The target was an orphan protein from Pseudomonadota.

Target sequence: MKLINSVIYSSFISYLFISATQAAADPICDVTAQSFAHIQQRHCTAGVQASQFLPQYCATIQDAQQFCEQVQNATNKSRTVQPDSRIRYDANLGMVVGTQQEKCARLIIKPNGEVVTQFPELNGAPGNCF

Starting binder sequence: QKSEEDREYDQAYAVYQEIKGKKGKLTFDTFLDLWMKAYDEALKKNPKPTKKTLEEVKKKAKKAAA

Structure prediction before any mutation:
């Protein structure tokens, strides 16, 4: 009886311990000078065949940093771990963020939080852009 | 419907699969960084990518991974 209760208590503690060790939150996204240059060149430059941010998301590295945090903090988002181990967020931001009236955005970070890219999107997989 | 970014990702993955056996320590994460760099450089030249653009990116990324 006591050993069963100790096992149950240990299982309950393990359950609480498992709950406390449930996957740690992703690192906060970090826009570097290199990733900002990529975002500007690909997604903040007229004529490039890629989705384009409205200018307020592109002017400074701080604008891009605030944007990636907005994506990570969105309640209406999905999270996918890609085959390369990068983390992809697809979020509906509830406001127009792109030049084609996109209200969704994708953010891709490495496991250490380093931003690889971010861009507006019309169709967020998996269905986060309603 | 697949975005341009998704198509780029899939193309990079296919090329990585071609070469990974010859480049024992090459990860897809590392190759994808090289691919993106080559793709950005190509877009400076031709902002609307063509089939020729893709072949140039493939060649540059493979060379950089060597």
């Amino acid at each position: 009886m006591k050993l069963i209760n100790s096992v149950i208590y240990s299982s309950f503690i393990s359950y609480l311990f498992i709950s406390a060790t449930q996957a740690a939150a992703d690192p906060i996204c970090d826009v570097t000078a290199q990733s900002f240059a990529h975002i500007q060149q690909r997604h903040c430059t007229a004529g490039v065949q890629a989705s384009q941010f409205l200018p307020q998301y592109c002017a400074t590295i701080q604008d891009a940093q605030q944007f990636c945090e907005q994506v990570q903090n969105a309640t209406n988002k999905s999270r996918t771990v890609q085959p390369d181990s990068r983390i992809r967020y697809d979020a509906n931001l509830g406001m127009v963020v792109g030049t084609q009236q996109e209200k969704c955005a994708r953010l891709i970070i490495k496991p250490n939080g380093e931003v690889v890219t971010q861009f507006p999107e019309l169709n967020g997989a998996p269905g986060n852009c309603f | 419907q697949k975005s341009e970014e998704d198509r780029e990702y899939d193309q990079a993955y296919a090329v990585y699969q071609e070469i990974k056996g010859k480049k024992g320590k090459l990860t897809f994460d590392t190759f994808l960084d090289l691919w993106m760099k080559a793709y950005d450089e190509a877009l400076k030249k031709n902002p609307k990518p063509t089939k020729k653009t893709l072949e140039e990116v493939k060649k540059k990324a493979k060379k950089a991974a060597a």

All structures and binding changes were computed from predicted interfaces, not measured.

## Design 1: Leu43Ser

With Leu43Ser installed, the binder was predicted to be far inferior to the parent sequence (the best so far, here the starting binder). Leu43, in the binder's second helix, had rested against target Arg42, whereas the serine variant found no reliable binding mode. Serine was probably too short and polar to cover arginine's aliphatic stem.

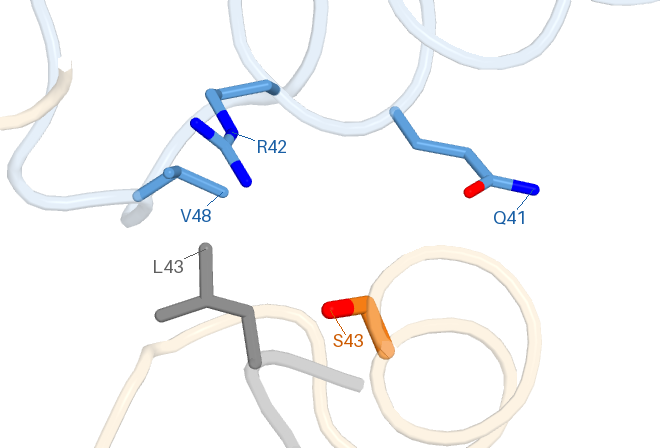
Leu43Ser, with the old side chain gray, the new one orange, and target Gln41, Arg42 and Val48 blue. These views use one predicted model apiece and draw its polar contacts as dashes; some don't hold up in repeat predictions, and the text doesn't count them.

## Design 2: Met36Arg

The binder carrying Met36Arg underperformed the parent sequence in modelled binding. Met36, in the second helix, had nestled against target His38 and Val116. Arginine kept both contacts and hydrogen-bonded to His38 and the Val116 backbone, but brought positive charge near target Arg86, while binder Pro49 left target Gln49. Repulsion may have outweighed the new bonds.

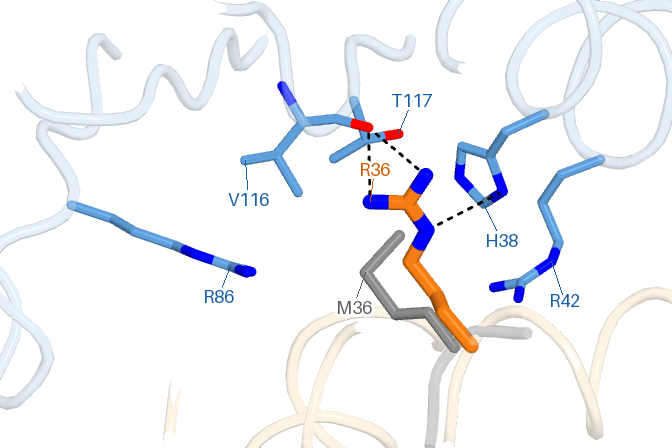
Met36Arg beside target His38, Arg86 and Val116.

## Design 3: Lys48Glu

The Lys48Glu variant was expected to associate less readily than the parent sequence. In this binder loop, lysine and glutamate alike only grazed target Gly47 and Gln49, so the contacts did not explain the cost of reversing the charge.

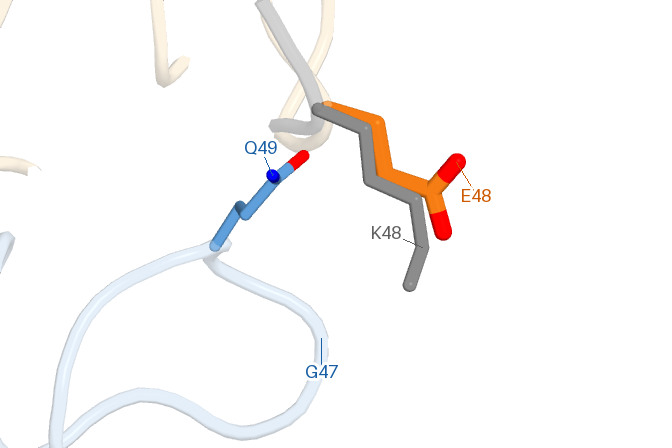
Lys48Glu near target Gly47 and Gln49.

## Design 4: Glu8Gln

Glu8Gln shifted predicted binding sharply for the worse. Glu8, in the binder's first helix, had formed a salt bridge with target Arg42, and the variant could not be placed with confidence. Glutamine has similar reach but is neutral, suggesting that the charge mattered.

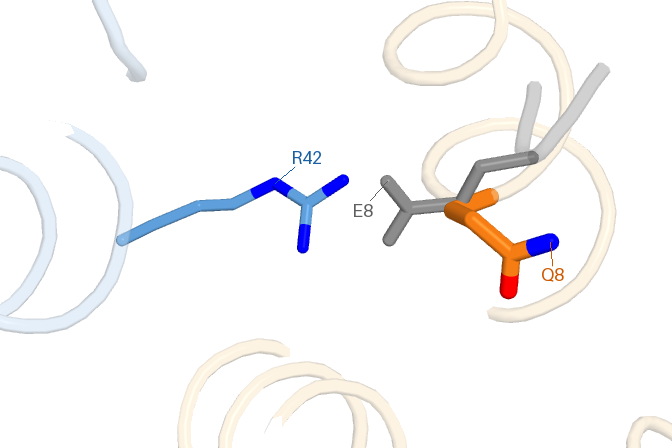
Glu8Gln with target Arg42.

## Design 5: Tyr9Asn

Tyr9Asn appeared unfavorable to computed binding. The first-helix tyrosine had lain against target Gln82 and Asp84, hydrogen-bonding to the latter. Asparagine instead touched and hydrogen-bonded to target Arg86, and binder Asp40 lost a backbone hydrogen bond with target Gln41. The small amide apparently could not replace the ring's broad surface.

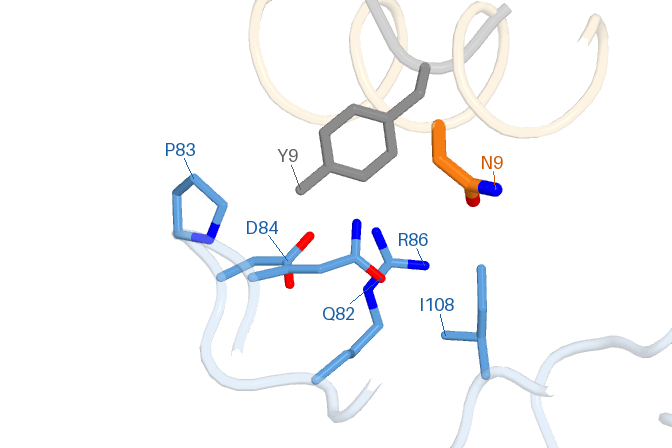
Tyr9Asn among target Gln82, Asp84 and Arg86.

## Design 6: Glu5Ile

Glu5Ile made for a much poorer predicted binder. Glu5, in the first helix, had leaned on target His43 and Phe119, but isoleucine kept only Phe119. Binder Asp6 gained a salt bridge with target Arg88, while binder Asp40 lost hold of target Gln41. A branched hydrophobic side chain may have lacked the reach or polarity to suit the histidine.

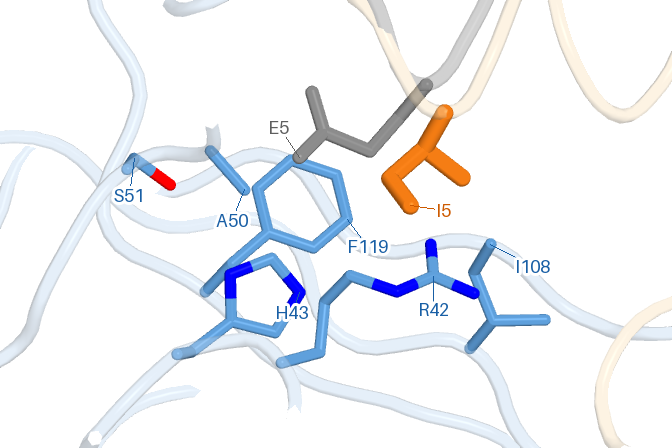
Glu5Ile beside target His43 and Phe119.

## Design 7: Glu8Asp

Carrying Glu8Asp, the binder fell short of the parent sequence in predicted affinity. The salt bridge to target Arg42 survived, and binder Glu5 newly engaged target His38 and Arg42, but binder Asp40 lost its backbone hydrogen bond with target Gln41. The setback was milder than with glutamine, suggesting that charge came first and length second.

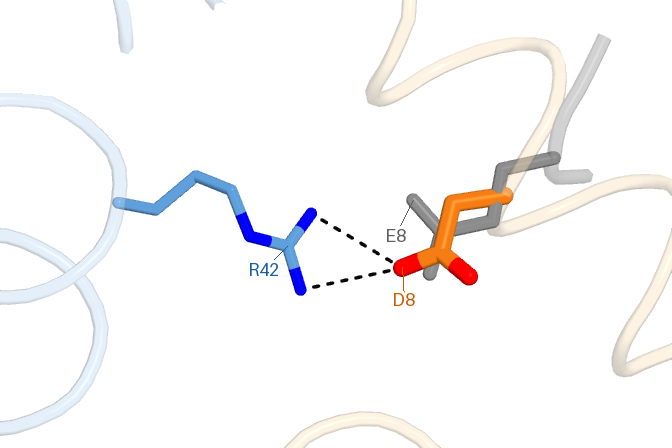
Glu8Asp with target Arg42.

## Design 8: Glu5Leu

The Glu5Leu variant was predicted to associate far less readily than the parent sequence. Where glutamate had met target His43 and Phe119, leucine yielded no dependable complex. Together with isoleucine, this implied that aliphatic bulk was a poor substitute for glutamate, even beside an aromatic ring.

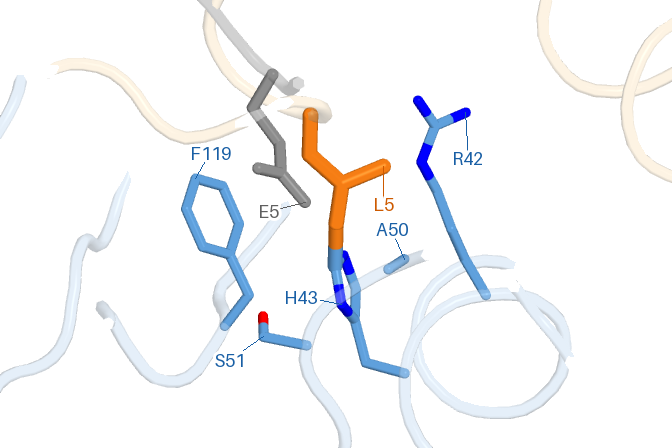
Glu5Leu near target Arg42, His43 and Phe119.

## Design 9: Met36Trp

Placing Met36Trp in the parent sequence greatly weakened modelled binding. Tryptophan retained target His38 and Val116 and reached Thr117, but other contacts rearranged. Binder Glu5 traded target His43 for His38 and Thr117, and target Arg86 lost its packing with binder Leu32 and its backbone hydrogen bond with binder Asp29. The bulky ring probably disturbed the surrounding fit.

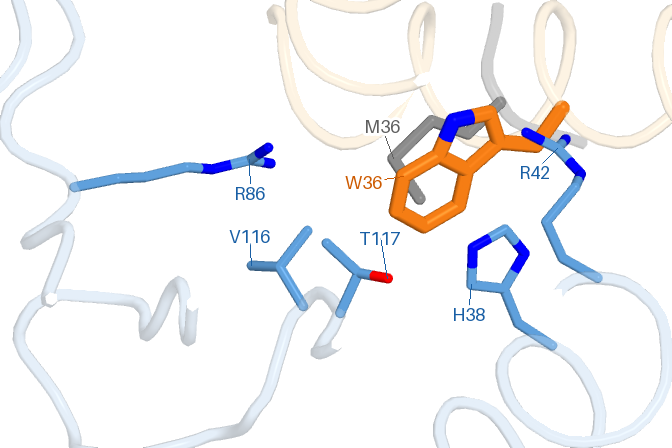
Met36Trp among target His38, Arg86, Val116 and Thr117.

## Design 10: Leu32Lys

Leu32Lys emerged as favorable to predicted binding and was carried forward in the parent sequence. Leucine, in the second helix, had rested on target Arg86. Lysine formed a salt bridge with target Asp84, and binder Lys48 settled against target Gln49. The new ion pair plausibly outweighed lysine's closeness to the positive Arg86.

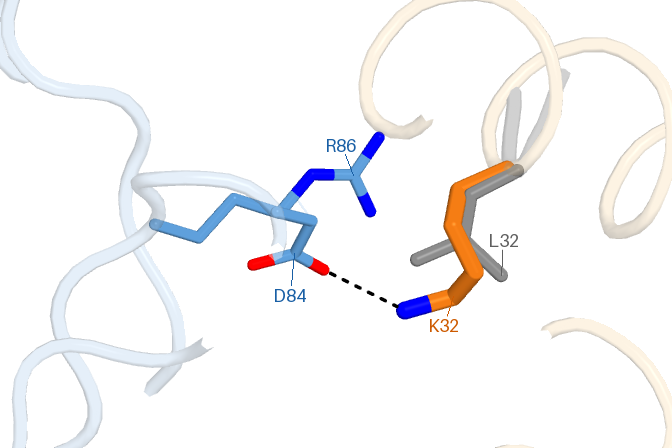
Leu32Lys with target Asp84 and Arg86.

## Design 11: Met36Asn

With Met36Asn installed, the binder was computed to be far inferior to the new parent sequence. Methionine's packing against target His38 and Val116 gave way to glancing contact with target Arg86 and Val116. Binder Tyr9 regained target Asp84, but binder Lys32 lost its salt bridge there. Asparagine was likely too short and polar to fill the site.

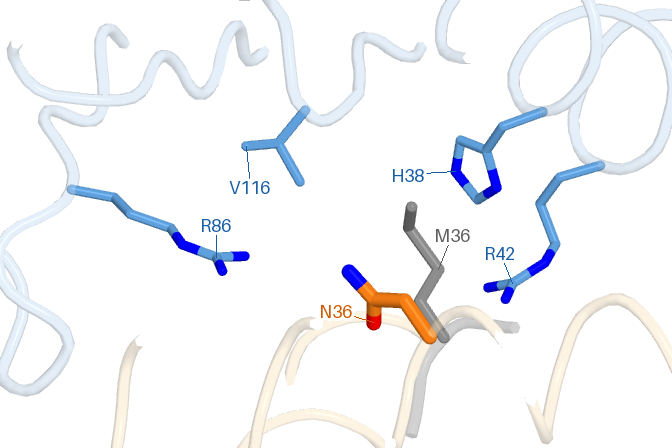
Met36Asn near target His38, Arg86 and Val116.

## Design 12: Phe28Leu

The binder carrying Phe28Leu outperformed the parent sequence in predicted binding, and the mutation was kept alongside Leu32Lys. At this second-helix position, both side chains lay against target Pro83 and Asp84. The smaller leucine may have fitted that loop more comfortably, though the unchanged contacts left the reason open.

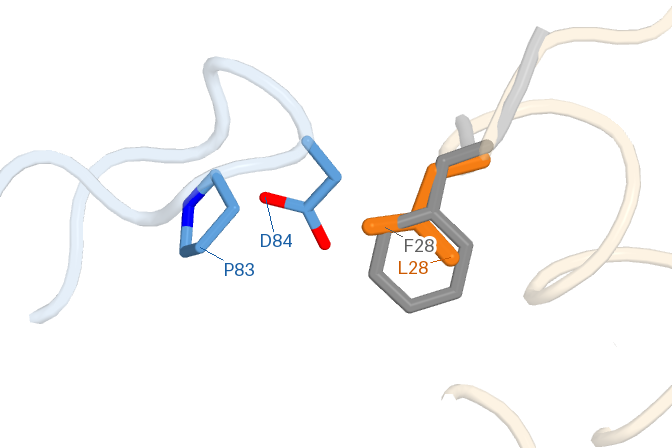
Phe28Leu beside target Pro83 and Asp84.

## Design 13: Met36Arg

The Met36Arg variant, now including Leu32Lys and Phe28Leu, was expected to associate far less readily than the parent sequence. Methionine had still contacted target His38 and Val116, while arginine this time gave no credible binding mode. Its charge may again have been unwelcome near target Arg86.

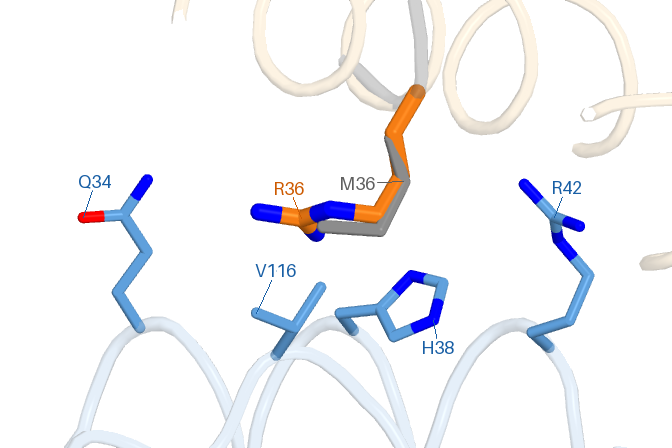
Met36Arg laid onto the earlier design's pose, with target Gln34, His38, Arg42 and Val116.

## Design 14: Asn46Glu

Asn46Glu left predicted binding about where it was and was not adopted. Neither residue at this binder loop position made lasting contact with the target, which probably explained why the added charge mattered little.

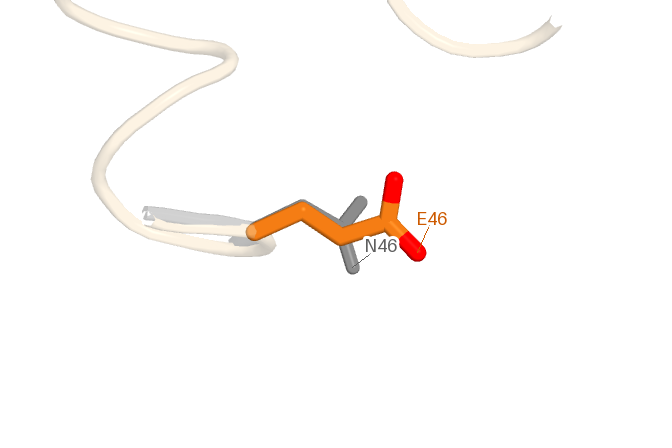
Asn46Glu, with no target residue close enough to draw.

## Design 15: Met36His

Met36His came out as strongly unfavorable to computed binding. Histidine preserved the contacts with target His38 and Val116 and added a hydrogen bond to His38, so contacts alone did not account for the drop. A rigid polar ring may have conformed less well than flexible methionine.

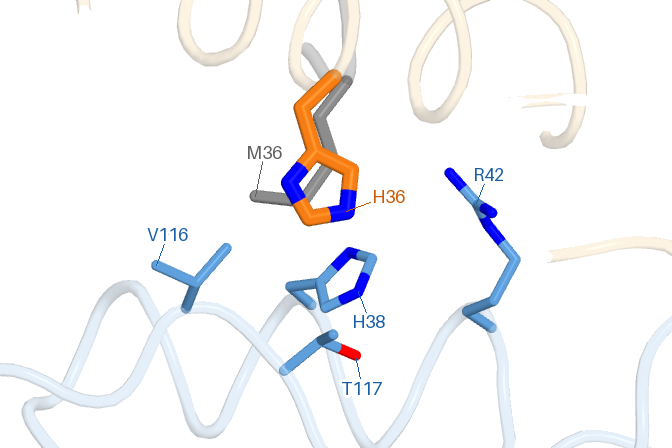
Met36His beside target His38 and Val116.

## Design 16: Asp33Trp

Installing Asp33Trp produced a far weaker predicted binder. Asp33, in the second helix, had formed salt bridges with target Arg86 and Lys110, and the variant had no well-defined placement. Tryptophan removed the charge pairing and may also have crowded this basic patch.

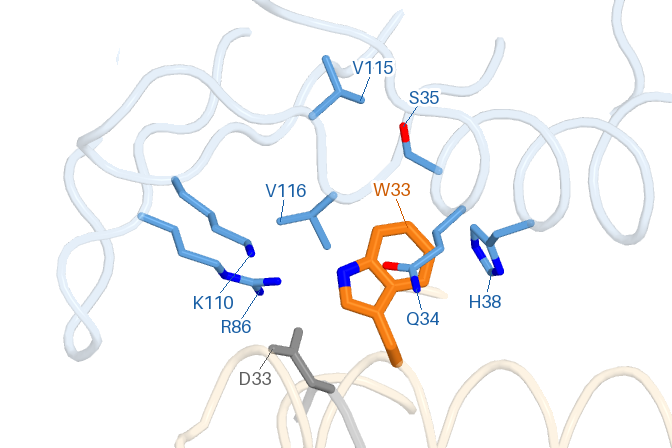
Asp33Trp among target His38, Arg86 and Lys110.

## Design 17: Met36Pro

Carrying Met36Pro, the binder trailed the parent sequence by a wide margin in modelled binding. No trustworthy complex emerged. Proline lacks methionine's reach toward target His38 and Val116, and without a backbone amide hydrogen it probably disrupted the second helix too.

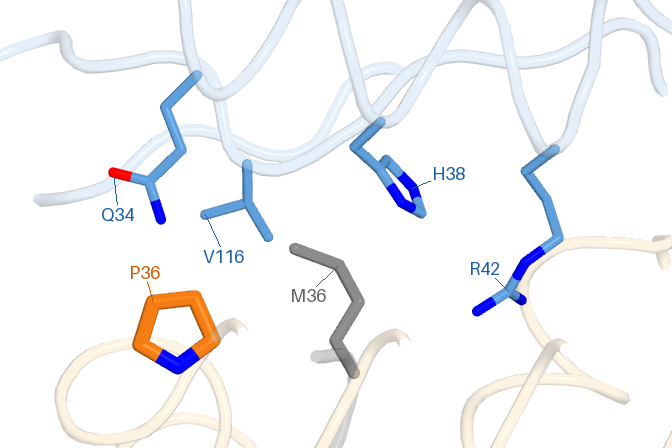
Met36Pro laid onto the earlier design's pose, with target Gln34, His38, Arg42 and Val116.

## What the target wants from a binder

The best design combined Leu32Lys and Phe28Leu and was predicted to bind far better than the starting binder.

Final binder sequence: QKSEEDREYDQAYAVYQEIKGKKGKLTLDTFKDLWMKAYDEALKKNPKPTKKTLEEVKKKAKKAAA

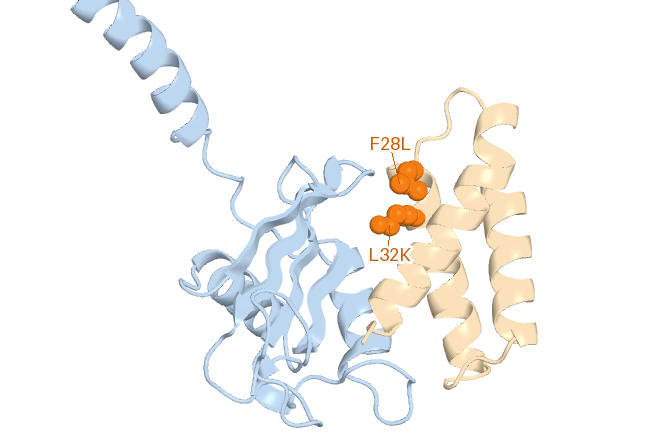
The final complex, with the target pale blue, the binder pale orange and the Phe28Leu and Leu32Lys side chains as orange spheres.

The predictions favored acidic binder residues facing the target's basic ones, notably full-length Glu8 against Arg42 and Asp33 against Arg86 and Lys110. Binder Asp6, Asp29 and Asp40 also formed salt bridges but were never varied. Near target Pro83 and Asp84, the preference was for leucine at binder position 28 and a positive lysine at 32.

They also favored close packing, with flexible, nonpolar Met36 on target His38 and Val116, Leu43 on target Arg42, and Glu5 on target His43 and Phe119. Tyr9 and Lys48 were preferred to their only tested replacements, though neither made steady contact in the final complex.

The predictions argued against removing the binder's charge at 8 or 33, aliphatic residues at 5, a small polar residue at 43, and charged, polar, bulky or helix-breaking residues at 36. Extra hydrogen bonds at that last position never made up for losing methionine.